# Side-chain swaps in a minibinder for L antigen family member 3

Our target is L antigen family member 3.

Target sequence: MSTFNVNLLIPFPSSREAEIVYQVLRVDAEPSRSISKSLKLDNNLLQIEISGTEERKVRVAVTSFFDSIILVTKTLQLFGPPVSNYDYY

Starting binder: MSKEEAMKAIFEAIKEGVEEGKNSSSGGKPNINLYLIPIMKFGAEYGVTIEEVNQIGKDVFEEV

A model of the two together, with the target as the first chain:
Amino acid sequence: MSTFNVNLLIPFPSSREAEIVYQVLRVDAEPSRSISKSLKLDNNLLQIEISGTEERKVRVAVTSFFDSIILVTKTLQLFGPPVSNYDYY
Amino acid sequence: MSKEEAMKAIFEAIKEGVEEGKNSSSGGKPNINLYLIPIMKFGAEYGVTIEEVNQIGKDVFEEV
């Protein structure tokens, strides 16, 4: 049973970056069985659905999700080749 | 508009979306939908990065 649902549609500068984030998020262990996470990758768009029966746990899962995105994005900026894909806006 | 003003506007836009989703209860099912494409396009016009928008999203969820 789901009582709280969050849908995120997040664009990335490139499909390469979106795929890296997608793979990282796929391997993350689910900390609670009361939380359901669904990921769909469409080119440079990552669609994420997080739902659960406890709002507090869903909110924590969402913020952890953003932390992971921020970490991966920052890592790619610091250690990857210069990224000109920000021009996609 | 300054970059700082744009970041405030993004914060308020995401917060409004979260609050709207929490208030749209049908059978007690809050449904929050965040479509970050237009928000990130807006932010880019004022030098706001994708990382900064995602940080703002995190900050909104921590605040509520």
């Amino acid at each position: 049973m789901s009582t709280f649902n969050v849908n995120l549609l997040i664009p990335f500068p490139s499909s390469r970056e979106a795929e890296i984030v997608y793979q990282v998020l796929r391997v993350d262990a689910e900390p609670s069985r009361s939380i359901s996470k669904s990921l769909k990758l469409d080119n440079n768009l990552l669609q994420i659905e997080i739902s659960g029966t406890e709002e507090r746990k869903v909110r924590v899962a969402v913020t952890s999700f953003f932390d992971s995105i921020i970490l991966v994005t920052k890592t790619l900026q610091l250690f990857g080749p210069p990224v000109s894909n920000y021009d996609y806006y | 508009m300054s970059k700082e003003e744009a970041m405030k506007a993004i914060f308020e836009a995401i917060k409004e979306g979260v609050e709207e989703g929490k208030n749209s209860s049908s059978g007690g099912k809050p449904n929050i939908n965040l479509y970050l494409i237009p928000i990130m396009k807006f932010g880019a016009e004022y030098g706001v990065t994708i990382e900064e928008v995602n940080q703002i999203g995190k900050d909104v969820f921590e605040e509520v």

Every structure and change in binding we discuss is a computer prediction, with nothing measured in the lab.

## 1. A44K

The A44K change is predicted to be neutral for binding. In the binder's second helix, alanine only grazes target Y89, and lysine only grazes target Y86. The starting design remains our incumbent, the best so far.

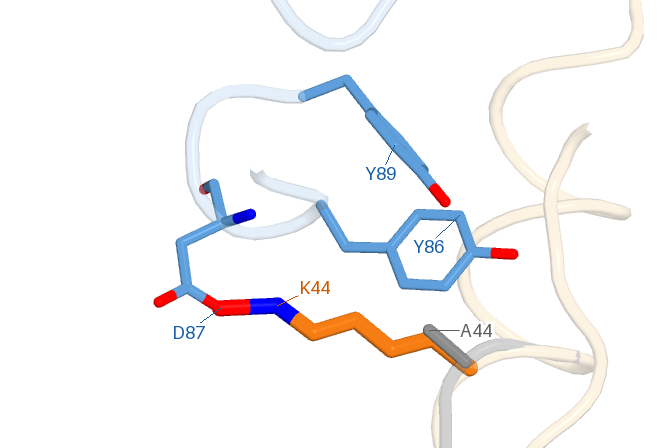
A44K near target Y86, D87 and Y89, with the old side chain gray, the new one orange and target residues blue. In every panel, a dashed line is a polar contact in that particular model; some don't hold up in repeat predictions, and the text doesn't count them.

## 2. N54D

With N54D, the modelled complex seems far more loosely bound. This third-helix asparagine rests against target F66 and I70. The mutant cannot be placed reliably, so we can only infer that a charge is unwelcome beside those hydrophobic side chains. We keep N54.

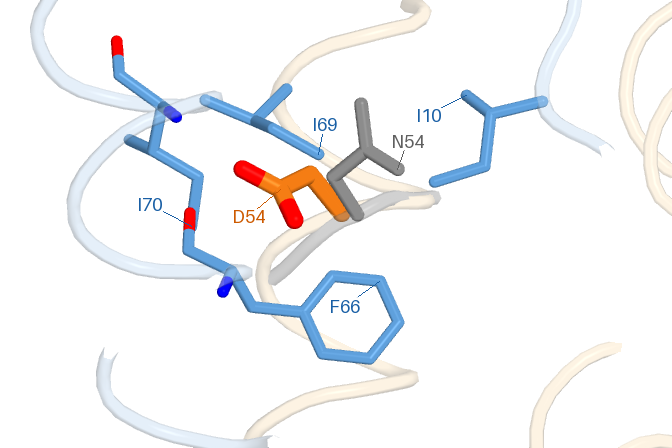
N54D laid onto the earlier pose, beside target I10, F66, I69 and I70.

## 3. Y35N

The binder bearing Y35N is predicted to engage the target more tightly than the incumbent does. Tyrosine, on the binder's strand, lies against target L9, which asparagine hardly reaches. Binder F61 also loses contact with target R59. These losses don't explain the gain, but this mutant becomes the incumbent.

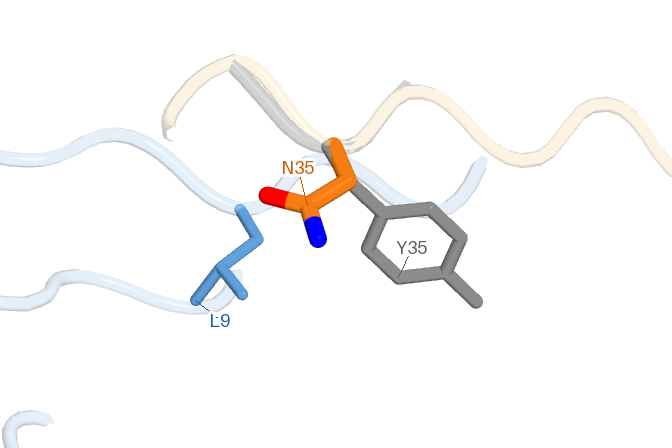
Y35N beside target L9.

## 4. E51I

The computed effect of E51I on binding is strongly detrimental. The third-helix glutamate touches target I70 and K74, forming a salt bridge with the lysine. Isoleucine cannot pair charges, but with no trustworthy pose for the mutant, the cause is uncertain. The incumbent stays.

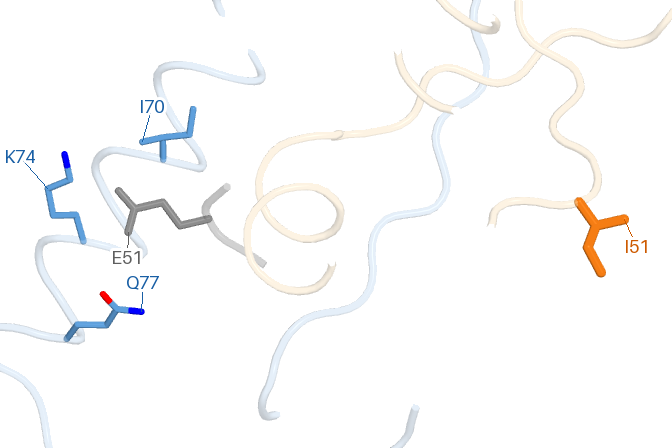
E51I laid onto the earlier pose, near target I70, K74 and Q77.

## 5. I50F

If we make I50F, binding is expected to be better. In the third helix, isoleucine contacts target P13, while phenylalanine also reaches I10, F12, I69 and T73. The larger ring probably fills a mostly hydrophobic pocket between the target's strand and helix. We carry it forward.

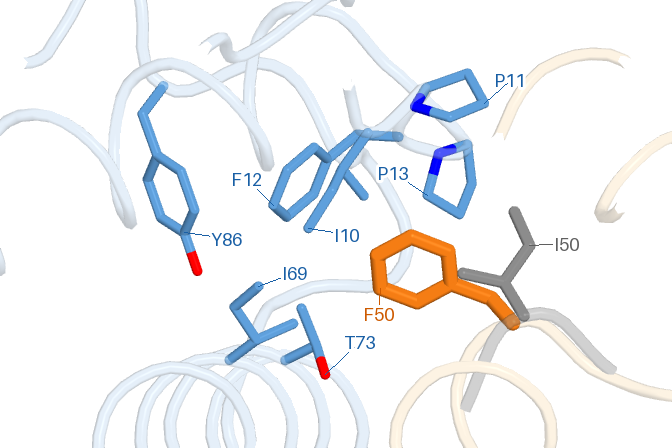
I50F among target I10, F12, P13, I69 and T73.

## 6. Q55M

Relative to the incumbent, Q55M is predicted to be neutral for binding. Both side chains lean from the third helix onto target I70, so the greasier methionine apparently adds little. We keep glutamine.

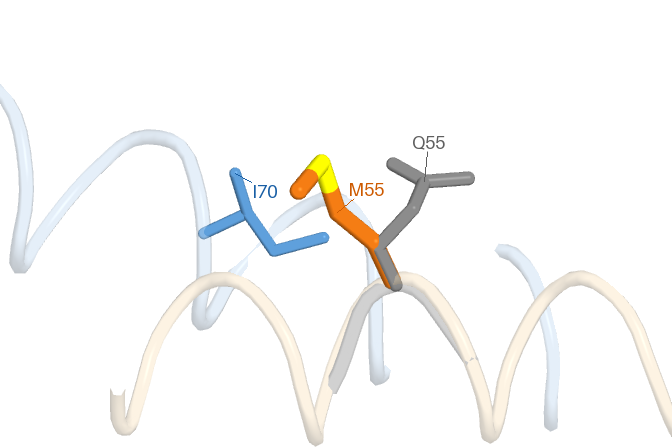
Q55M beside target I70.

## 7. E51I

The E51I change, now alongside binder F50, badly hurts predicted binding. Glutamate's contact with target I70 and salt bridge to K74 disappear, and the binder shifts, putting isoleucine against target L8. Binder K22 loses its salt bridge to target E55, and binder K58 leaves target T63. Perhaps glutamate helps orient this design. The swap is dropped.

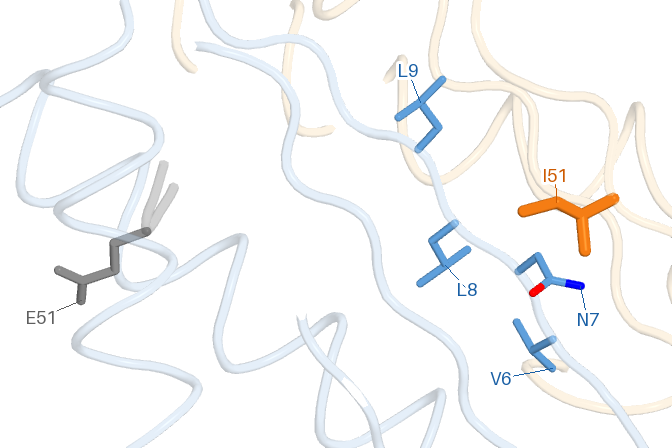
E51I with the old binder laid onto the new pose, near target V6, N7, L8 and L9.

## 8. I32V

With I32V, the modelled complex seems about as tightly bound. Either strand residue touches target F4 and V6 and makes backbone hydrogen bonds with N5 and N7. The shorter branched side chain appears sufficient but no better, so I32 stays.

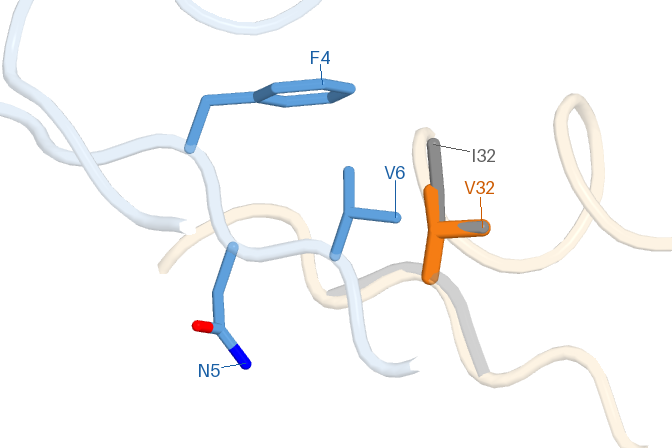
I32V beside target F4, N5 and V6.

## 9. K29N

The binder bearing K29N is computed to hold the target more tightly than the incumbent does. The loop lysine merely brushes target T3, whereas asparagine hydrogen-bonds to its backbone and rests against target S2. Binder P30 gains a hydrogen bond to target N5 as binder N31 loses its own. A better-seated loop may explain the gain, and we have a new incumbent.

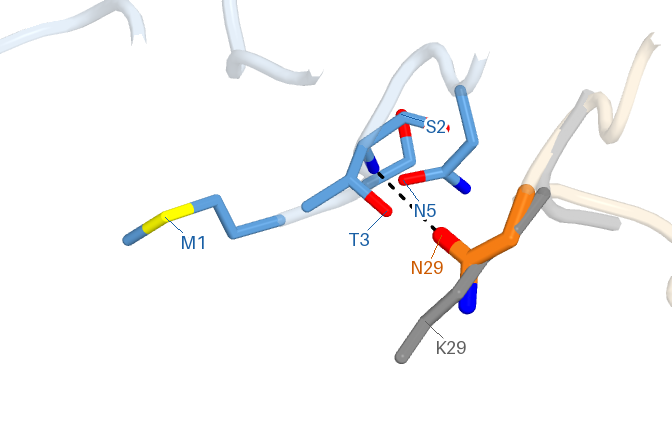
K29N near target M1, S2, T3 and N5.

## 10. K22L+E51I

The predicted effect of K22L+E51I on binding is favorable. In the first helix, leucine preserves lysine's contact with target F4, giving up a salt bridge to E55 but removing a like charge near R59. Binder I51 meets target T73 and K74, replacing glutamate's I70 contact and K74 salt bridge.

Remember that E51I alone fares badly in earlier backgrounds. Relief of repulsion might make the difference, or the newly acquired binder N29 might. K22L is never tested alone, so we cannot divide the credit. Both swaps go forward.

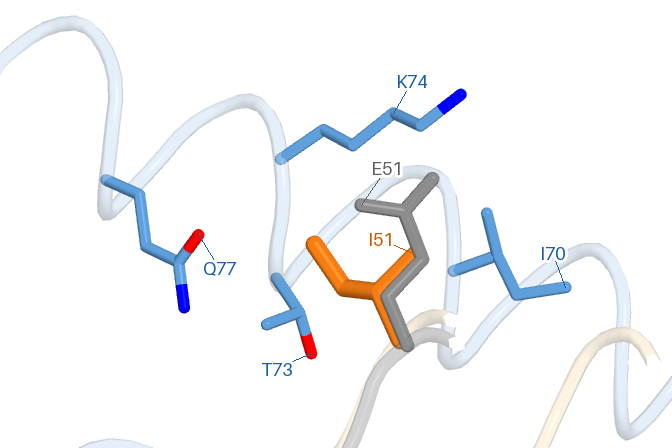
E51I near target I70, T73, K74 and Q77.

## 11. K58I

If we make K58I, binding is expected to be comparable. Both third-helix residues lie against target T63, F66 and D67. The salt bridge to D67 goes, as does binder Q55's contact with target I70, suggesting that packing here can do without the charge. The incumbent keeps K58.

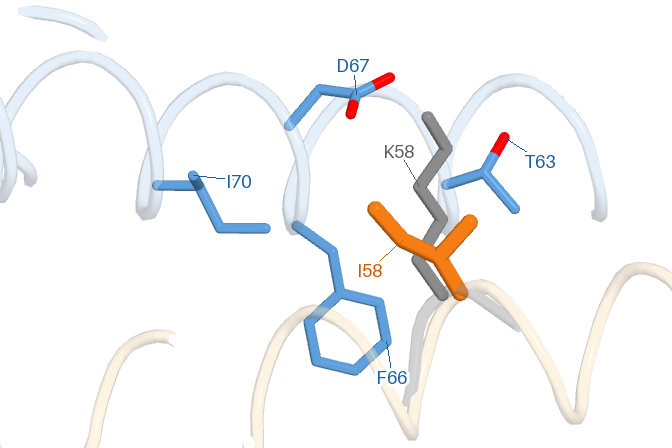
K58I beside target T63, F66, D67 and I70.

## 12. Q55I+F61W

Relative to the incumbent, Q55I+F61W is predicted to be highly detrimental to binding. In the third helix, Q55 meets target I70, and F61 nestles among target V6, V62 and F66. Tryptophan may be too bulky there, but the mutant has no dependable pose and neither swap is isolated. We take neither.

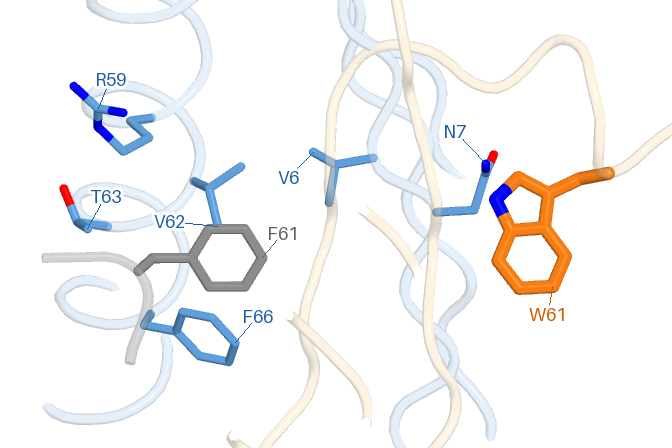
F61W laid onto the earlier pose, among target V6, R59, V62 and F66.

## 13. N29Y+G57E

The N29Y+G57E change sharply weakens computed binding. Tyrosine touches target T3 without asparagine's hydrogen bond, and binder G28 and P30 lose hydrogen bonds to target S2 and N5, respectively. In the third helix, glutamate brings a charge against target F66, which glycine scarcely meets. Either swap could be responsible, and both are dropped.

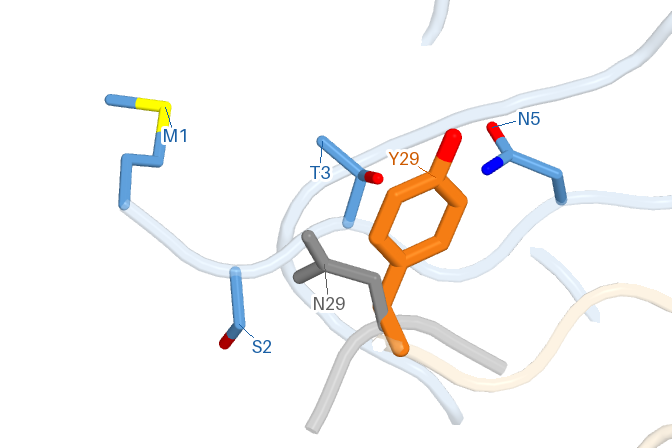
N29Y near target M1, S2, T3 and N5.

## 14. N29P+N54S

With N29P+N54S, the predicted complex seems much more loosely bound. Proline only skims target T3 and N5, and the loop loses its hydrogen bonds to target T3 and S2. Serine keeps binder N54's contact with target I70 but misses F66 and I69. Both losses could matter, and the incumbent stands.

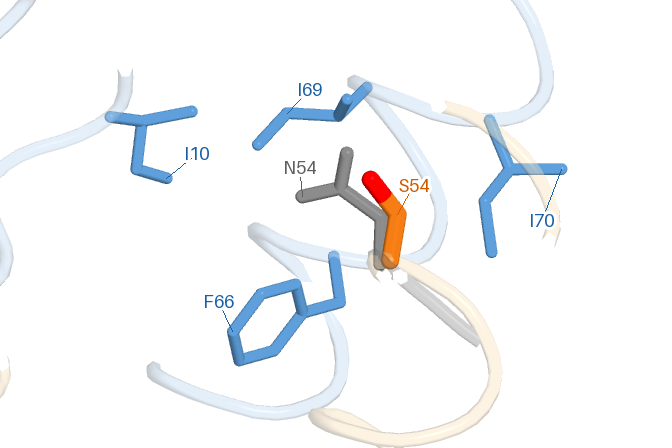
N54S beside target I10, F66, I69 and I70.

## 15. N31H

The binder bearing N31H is predicted to engage the target about as tightly as the incumbent does. This strand position trades a hydrogen bond to target N7 for bonding and packing with N5, while binder L22 parts from target F4. The changes may cancel out. N31 stays.

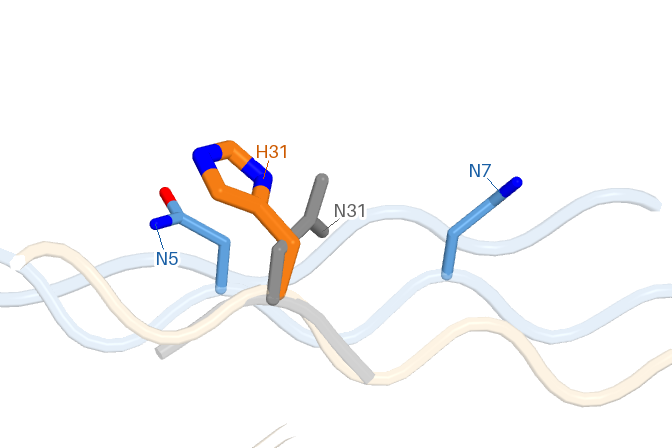
N31H beside target N5 and N7.

## 16. L34K

The modelled effect of L34K on binding is severely detrimental. Leucine sits against target L8 while its backbone pairs with target N7 and L9. Lysine finds no lasting contact, the binder moves, and its loop loses hydrogen bonds to target S2 and N5. A charge at this hydrophobic spot probably upsets the strand pairing. We keep leucine.

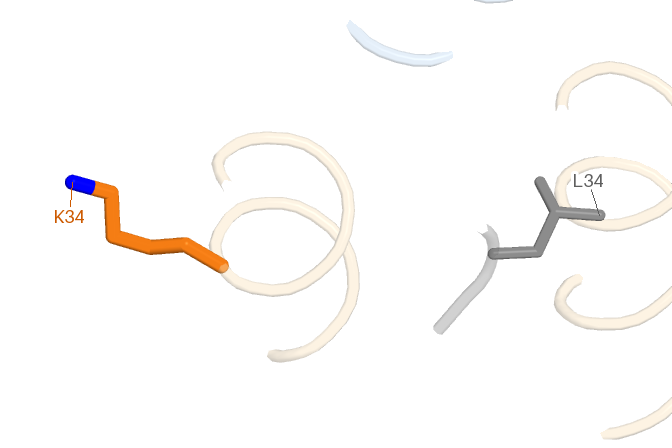
L34K with the old binder laid onto the new pose.

## 17. K58N

If we make K58N, binding is expected to be far poorer. Lysine spans target T63, F66 and D67, and the mutant gives no reliable pose to compare. Since isoleucine is tolerated, losing the salt bridge is an unlikely explanation by itself. Asparagine may be too short and polar to pack here, and K58 remains.

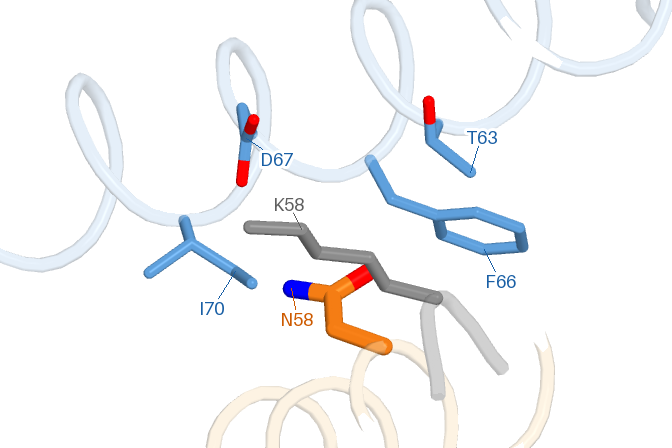
K58N laid onto the earlier pose, beside target T63, F66, D67 and I70.

## 18. G57A

Relative to the incumbent, G57A is computed to be neutral for binding. Alanine's methyl group settles against target F66, which glycine only grazes. There seems to be room for it, but no clear benefit, so glycine stays.

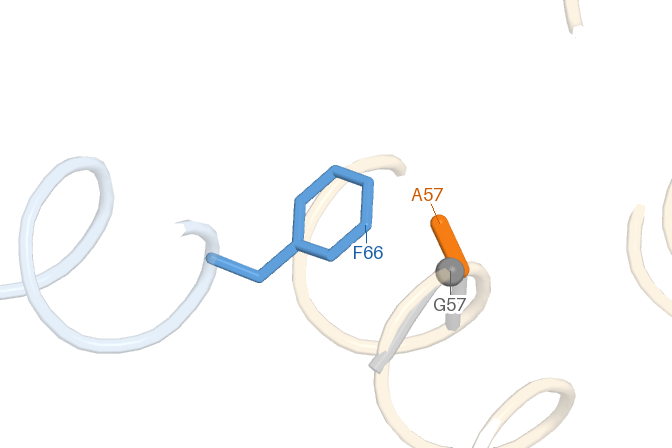
G57A beside target F66.

## What this target wants

Our best design carries K22L+K29N+Y35N+I50F+E51I and is predicted to bind far better than the start, in a confidently modelled pose.

Final binder: MSKEEAMKAIFEAIKEGVEEGLNSSSGGNPNINLNLIPIMKFGAEYGVTFIEVNQIGKDVFEEV

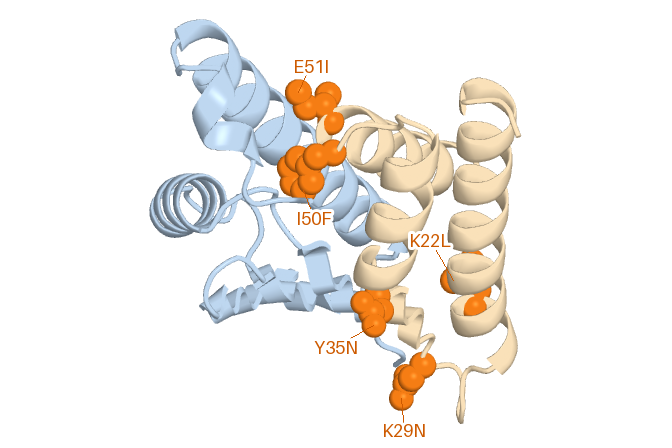
The final complex, with the target pale blue, the binder pale orange and side chains that differ from the start as orange spheres.

The predictions favor a binder whose backbone, at P30, I32, L34 and L36, pairs with target N5, N7 and L9. Nonpolar side chains at those positions, with binder L22, I37 and M40, cover the target's strand from F4 to P11. Asparagine is favored at binder position 29, where it bonds to the target's backbone, and over tyrosine at 35.

Along the binder's third helix, they favor an aromatic ring at 50, retaining N54 and F61, and lysine or isoleucine at 58 for hydrocarbon packing. Glycine or alanine suits 57. Isoleucine at 51 is favored only in a design that also has L22 and N29.

Finally, the predictions argue against lysine at binder position 34, aspartate at 54 and asparagine at 58. Tyrosine or proline at 29, serine at 54, isoleucine at 55, glutamate at 57 and tryptophan at 61 are also suspect, though we see them only in paired swaps.